# Reshaping a minibinder against a putative gamma-glutamylcyclotransferase

The surface our binder covers is built from helices and adjoining loops, with oily leucines and phenylalanines set among charged side chains, chiefly arginines. It belongs to a putative gamma-glutamylcyclotransferase from Planctomycetota.

The target sequence, possibly one domain of the protein: MNLFTYGSLMFDEVWSRLVHGAYVKRAARLRGFARRRVQGDVYPVIVRSHDGDWVDGVVYFDIDPDDLRRLDLFEADAYDRQSHVILVEGCEEHWADAYVLKDGYRHMIHDCQWDPQWFEREALPIFLGNYRGFH

The starting binder, whose 78 residues meet the target mainly through two helices: GVILKDAYIDEDGNLVLDFDVDGYYLIIYLDEDKNVFIESNGNFTHFDIVDIMVEAAENSSPKDKKAIKEVLRAFVKQ

Co-folded model of the target and the binder:
Amino acid sequence: MNLFTYGSLMFDEVWSRLVHGAYVKRAARLRGFARRRVQGDVYPVIVRSHDGDWVDGVVYFDIDPDDLRRLDLFEADAYDRQSHVILVEGCEEHWADAYVLKDGYRHMIHDCQWDPQWFEREALPIFLGNYRGFH
Amino acid sequence: GVILKDAYIDEDGNLVLDFDVDGYYLIIYLDEDKNVFIESNGNFTHFDIVDIMVEAAENSSPKDKKAIKEVLRAFVKQ
């Protein structure tokens, strides 16, 4: 089973602290979804959107079942893991699972879009403890 | 084996997970600022602690599983 990631799990600093295995990973795109912030959190969600919308992310290939157990526990109860077709490196179609916000939880969505550059710049230092000091 | 003996909020407002792991104790505190503190008489690595939480969650009530998930997310962030 392949896993499409679109938030914190795209970053090795997060992935390597949760997952034991080493996997091939590639740039990928999921069509028909939009990536949004959750109110009161730094993590994103994806929800179904227009066919012209897409989410850029990373796919990890052939996830071991034990690592999948760790990933499923790490992700919030508000998500369903669903199978969708992704486009790998702009050209190859593959099936992958993605964590998608449950319909009953749409009230959690913030109006702001989730920005990977913002997350890497602002959230990761706090996540890794780098924010604790003024230089 | 892994046993979650208790999960509760202490007097200081910390979420506390109290584990027995093959006769060793492992106590994980999560404060309101999302800092994680660990007390144990065993030598548990980062991945040992992740795996203890995963195993415990599979055998736990929905309430206790929710507590474990909250601690796991904070622990991975440290």
């Amino acid at each position: 089973m392949n896993l499409f990631t679109y938030g914190s799990l795209m970053f090795d600093e997060v992935w390597s602290r949760l997952v034991h295995g080493a996997y091939v990973k590639r740039a990928a795109r999921l069509r028909g979804f939009a990536r949004r912030r959750v109110q009161g959190d730094v993590y994103p969600v994806i929800v179904r959107s227009h066919d012209g919308d897409w989410v850029d992310g990373v796919v990890y290939f052939d996830i071991d079942p034990d690592d999948l157990r760790r990933l499923d526990l790490f992700e919030a109860d508000a998500y369903d893991r669903q199978s969708h077709v992704i486009l790998v490196e702009g050209c190859e179609e593959h099936w992958a699972d993605a964590y998608v916000l449950k319909d009953g939880y749409r009230h959690m969505i913030h109006d702001c879009q989730w920005d990977p550059q913002w997350f890497e710049r602002e959230a990761l230092p706090i996540f890794l403890g780098n924010y604790r000091g003024f230089h | 084996g892994v046993i979650l003996k208790d999960a509760y909020i202490d007097e200081d407002g910390n979420l506390v997970l109290d584990f027995d792991v093959d006769g060793y104790y492992l106590i994980i505190y999560l404060d309101e600022d999302k800092n994680v503190f660990i007390e144990s008489n065993g030598n548990f690595t980062h991945f040992d602690i992740v795996d203890i939480m995963v195993e415990a969650a599979e055998n736990s009530s929905p309430k206790d599983k929710k507590a474990i998930k909250e601690v796991l997310r904070a622990f991975v962030k440290q």

Every structure and effect on binding here comes from prediction, not from laboratory measurement. Each trial alters the best design so far, which we call the template.

## K65->A

Binder K65, in the second helix, rests against target L73. Is K65->A good or bad for binding?

Bad, the prediction says, and we keep the template. The variant has no reliable placement on the target; perhaps alanine is too short to replace lysine's hydrocarbon stem.

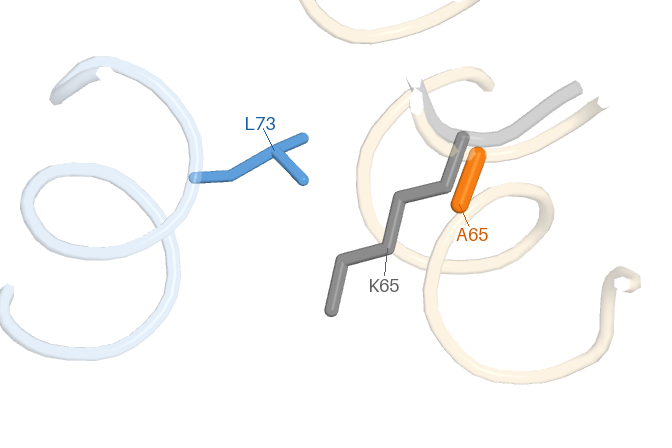
K65->A beside target L73, with the old side chain gray, the new one orange and the target blue. These views use one predicted model apiece and draw its polar contacts as dashes; the text follows the consensus of the predictions, so the two can differ.

## A57->L

Binder A57, in the first helix, also touches target L73. May I ask whether A57->L is bad news?

Yes, predicted binding is far worse, with no trustworthy bound arrangement. The space probably fits a methyl group and little more.

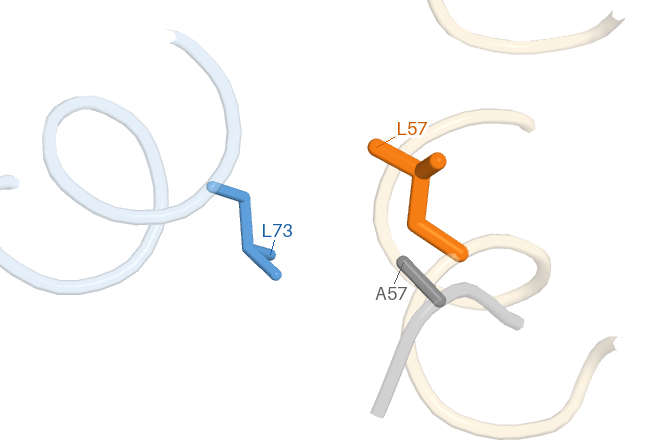
A57->L next to target L73.

## V76->Q

In the second helix, binder V76 nestles against target L18 and F74 while its backbone hydrogen-bonds to target R17. Following V76->Q, how does the binder compare with the template?

It is predicted to bind far worse, and its position becomes uncertain. A polar amide likely suits these oily neighbours poorly.

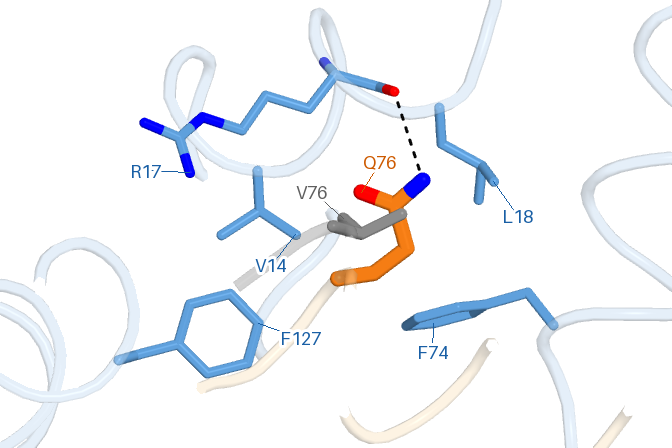
V76->Q among target R17, L18 and F74.

## D51->E + E58->D

Along the first helix, binder D51 and E58 form salt bridges with target R70 and R69, respectively. Is D51->E + E58->D an upgrade?

No, it is a large predicted downgrade, without a dependable complex. Both charges survive, so reach may be the trouble, though we cannot blame either change alone.

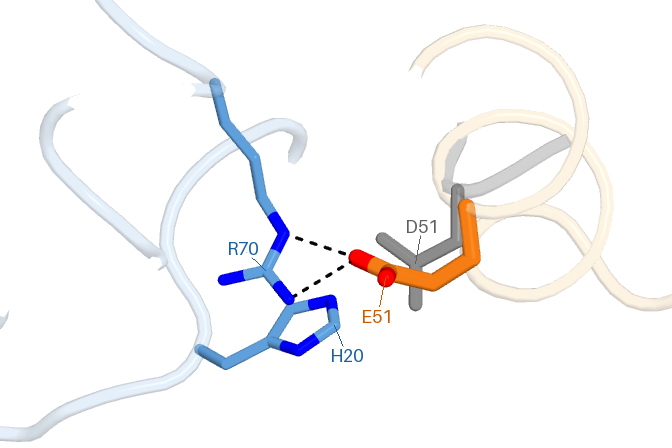
D51->E near target H20 and R70.

## F75->T

Binder F75, in the second helix, hydrogen-bonds to target R17 through its own backbone. Does F75->T sacrifice binding strength?

No, predicted strength improves, and T75 enters the template. The same backbone bond persists, so the contacts do not explain the gain.

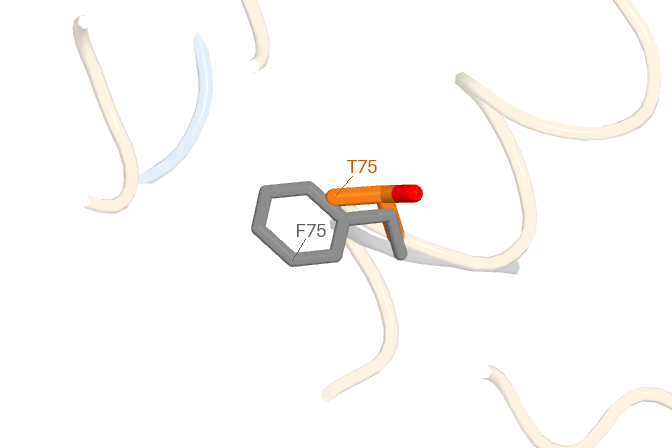
F75->T, with no target residue close enough to draw.

## K69->M + Q78->Y

Binder K69, in the second helix, touches target L73 and forms a salt bridge with target D77. The backbone of binder Q78, in the terminal loop, hydrogen-bonds to target R17. Good or bad: K69->M + Q78->Y?

Bad, by a wide predicted margin, and no convincing placement emerges. Methionine cannot form the salt bridge and tyrosine may crowd the site; either could be responsible.

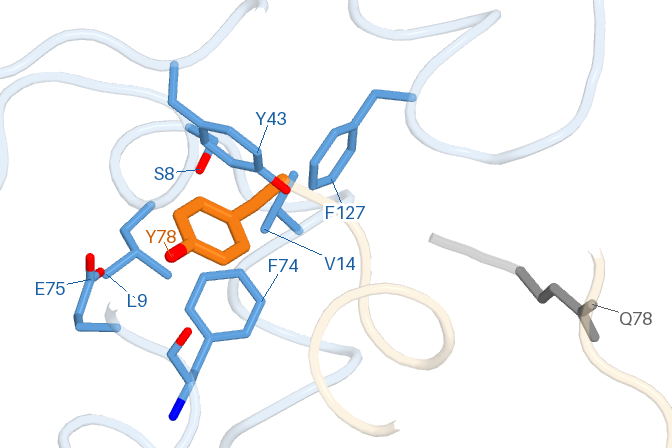
Q78->Y laid onto the earlier design's pose, near target Y43, F74 and F127.

## F47->L

Binder F47, in the first helix, lies across target R17, V19 and H20. Would you call F47->L bad news?

Yes, modelled binding weakens. Leucine keeps only the contact with target H20, to which binder D51 gains a hydrogen bond. The broad ring seems to cover this patch better.

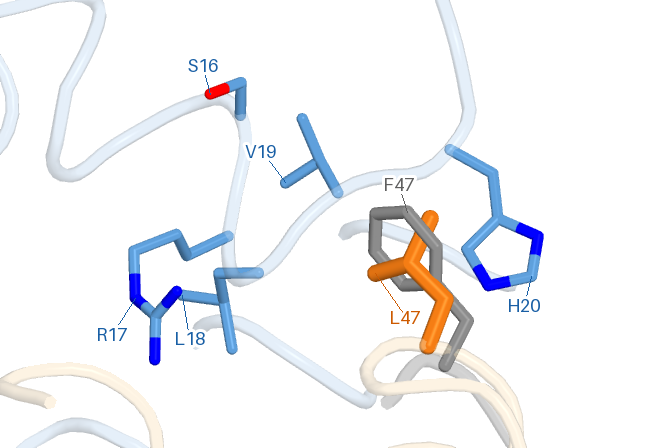
F47->L against target S16 through H20.

## V76->Y

Binder V76 still sits against target L18 and F74. After V76->Y, how does binding compare with the template's?

It is predicted to be far worse, with no reliable docking. Since glutamine also fares badly, this spot appears to need a compact, nonpolar side chain.

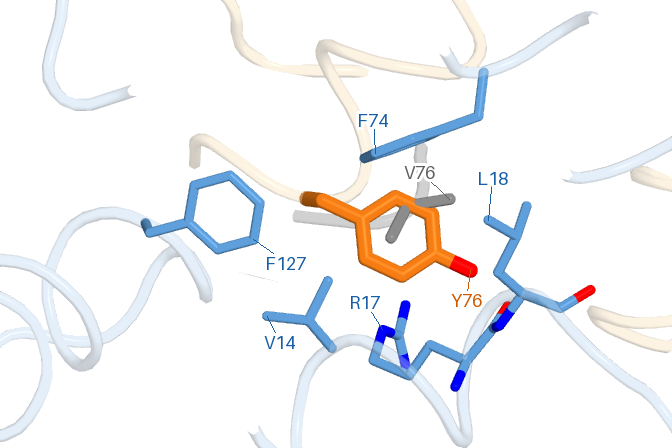
V76->Y laid onto the earlier design's pose, among target R17, L18 and F74.

## Q78->N

The binder's last residue, Q78, holds target R17 through a backbone hydrogen bond. Is Q78->N an upgrade?

No, the prediction is a sideways move, so the template stands. Asparagine only grazes target R17, L128 and N130, suggesting that the lost bond matters little.

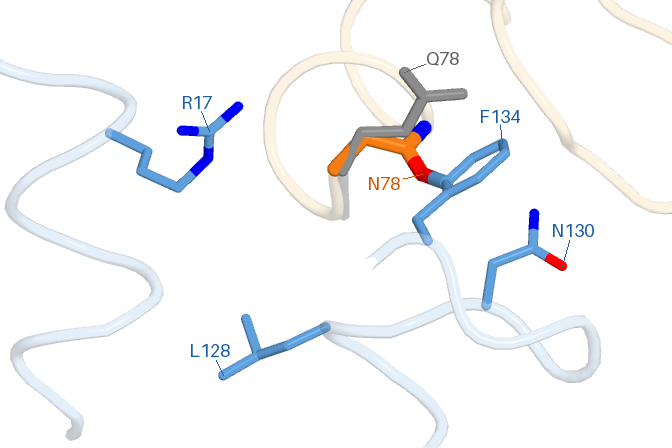
Q78->N near target R17, L128 and N130.

## A57->F + K65->E

Binder A57 and K65 meet target L73 from different helices. Does A57->F + K65->E sacrifice strength?

Yes, a great deal of predicted strength, and the bound arrangement is unclear. Crowding at binder position 57 would echo the leucine trial, but the charge reversal may contribute too.

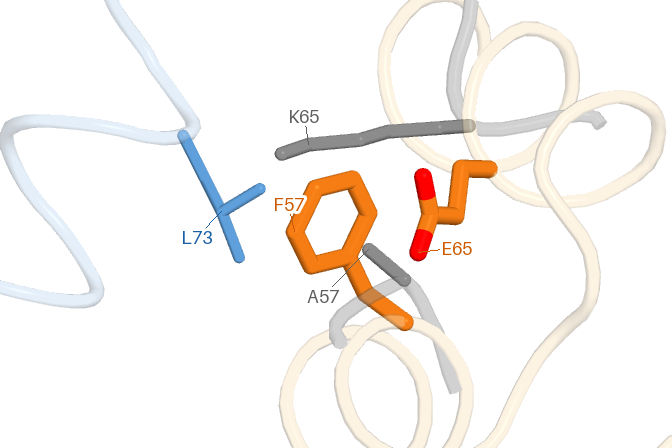
A57->F + K65->E around target L73.

## L72->F

Binder L72, in the second helix, contacts target L73 and F74. Good or bad for binding: L72->F?

Good, by prediction, and F72 joins the template. The ring keeps both contacts and also reaches target L18 and R70, while binder F47 and D51 settle against that arginine. Binder K65 leaves target L73 and binder Q78 loses its backbone bond, but fuller central packing probably outweighs these losses.

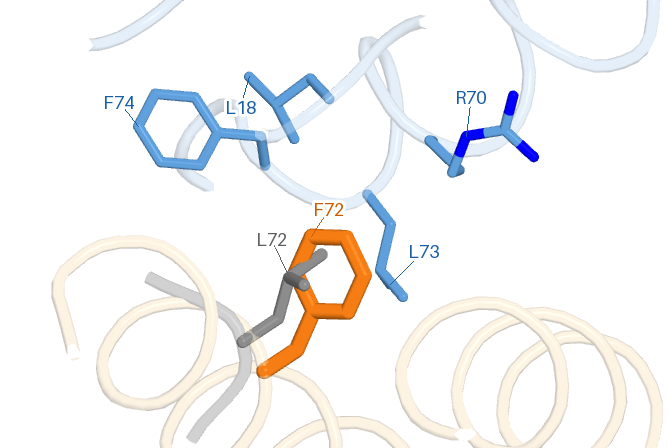
L72->F among target L18, R70, L73 and F74.

## M53->A + V54->S

In the first helix, binder M53 brushes target L73, while binder V54 presses against target R69, R70 and L73. Is M53->A + V54->S bad news, do you think?

Yes, computed binding falls steeply. Alanine makes no lasting contact, and serine merely skims valine's partners. Binder H46 loses its hydrogen bond to the backbone of target R17, and binder F47 leaves target L18 and V19, although binder D51 gains a bond to target H20. Together, the smaller side chains may unseat the helix.

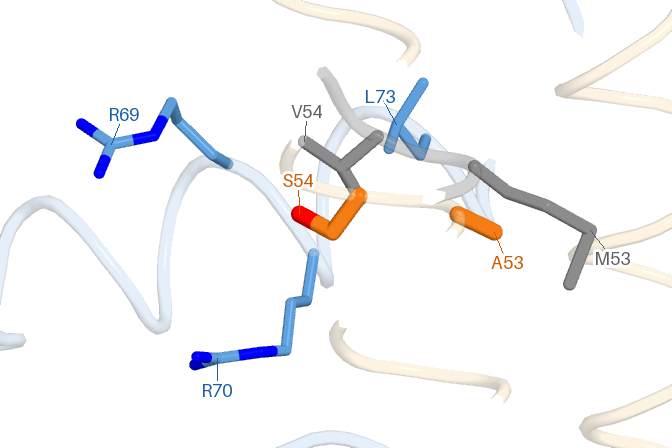
M53->A + V54->S facing target R69, R70 and L73.

## D31->T + V50->L

Binder D31, in the third strand, has no consistent target contact, and binder V50, in the first helix, now scarcely reaches target R70. Following D31->T + V50->L, how does the binder compare?

It is predicted to bind better, and both changes carry forward. Leucine lies against target R70, while threonine still lacks a steady partner. The added reach plausibly helps, but this trial cannot divide the credit.

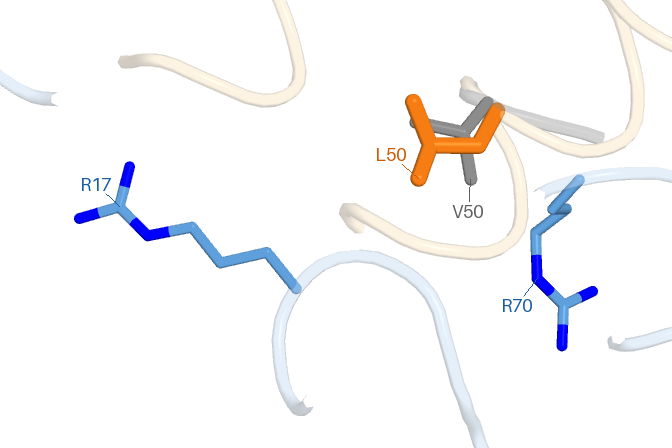
V50->L near target R17 and R70.

## F47->W

Binder F47 now spans target R17, L18, V19, H20 and R70. Is F47->W an upgrade?

No, predicted binding stays about level, and we retain phenylalanine. Tryptophan covers the same residues. Binder K69 gains packing against target D77, but binder H46 loses its bond to target R17 and binder L50 slips off target R70. The larger ring seems merely to trade contacts.

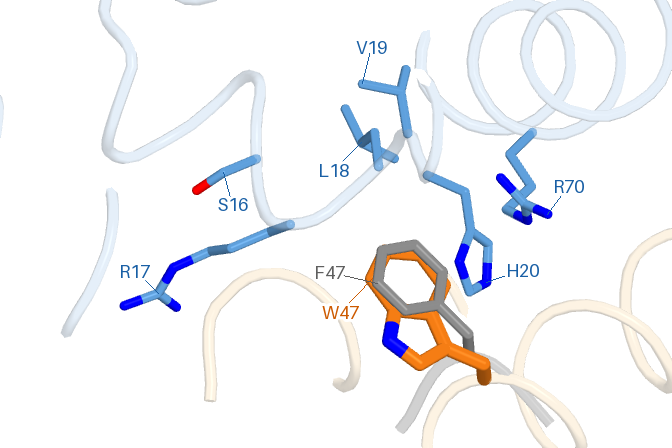
F47->W against target S16 through H20 and R70.

## M53->D + F72->H

Binder M53 lightly touches target L73, and binder F72 sits among target L18, R70, L73 and F74. Does M53->D + F72->H sacrifice strength?

Yes, predicted strength drops sharply, leaving no credible placement. Added polarity near this oily patch is a likely cause, though neither change is tested alone.

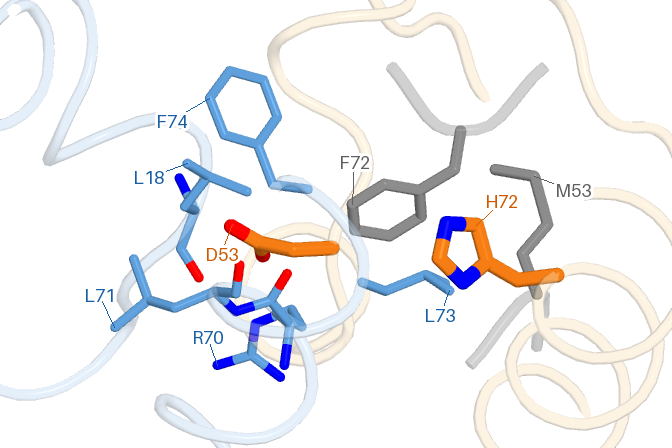
M53->D + F72->H laid onto the earlier design's pose, near target L18, R70, L73 and F74.

## F72->Y

Binder F72 remains against target L18, R70, L73 and F74. Good or bad: F72->Y?

Neither, according to the prediction, so phenylalanine stays. Tyrosine keeps those contacts and adds a hydrogen bond to the backbone of target R70. That bond may only repay the cost of taking the hydroxyl out of water.

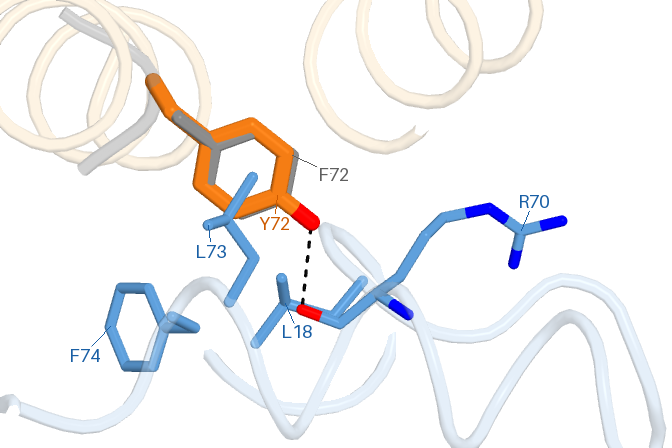
F72->Y among target L18, R70, L73 and F74.

## What this target wants

The best design carries D31->T + V50->L + L72->F + F75->T. It is predicted to bind far better than the starting binder, with a confidently modelled interface.

Its sequence: GVILKDAYIDEDGNLVLDFDVDGYYLIIYLTEDKNVFIESNGNFTHFDILDIMVEAAENSSPKDKKAIKEVFRATVKQ

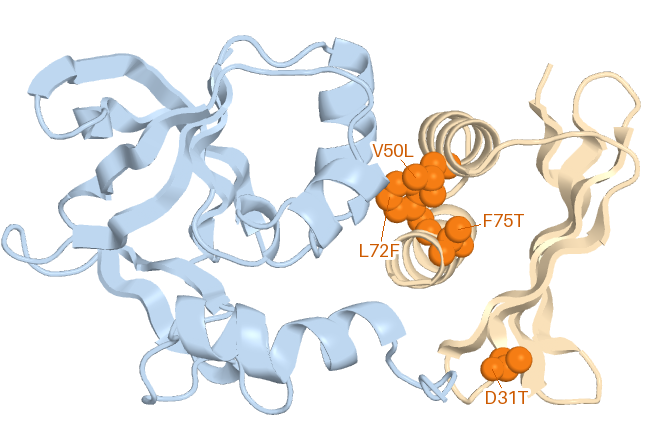
The final complex, with the target pale blue, the binder pale orange and the changed side chains as orange spheres.

The predictions favor a nonpolar centre over target L18, L73 and F74: phenylalanine or tyrosine at binder position 72, compact valine at 76, small alanine at 57 and probably valine at 54. Binder position 47 does best with a broad aromatic ring across target R17 through H20. Threonine is favored at binder position 75, for unclear reasons, and leucine at 50 is supported only together with threonine at 31.

Around this centre, the favored design pairs binder D51, E58 and K69 with target R70, R69 and D77, respectively, while hydrogen bonds involving backbone atoms hold target R17, F74 and E75. On the binder, the predictions argue against bulk at 57 or 76 and against trimming 47 or, at least in the starting design, 65. Less certainly, because those changes come in pairs, they discourage disturbing the salt bridges or making the centre more polar.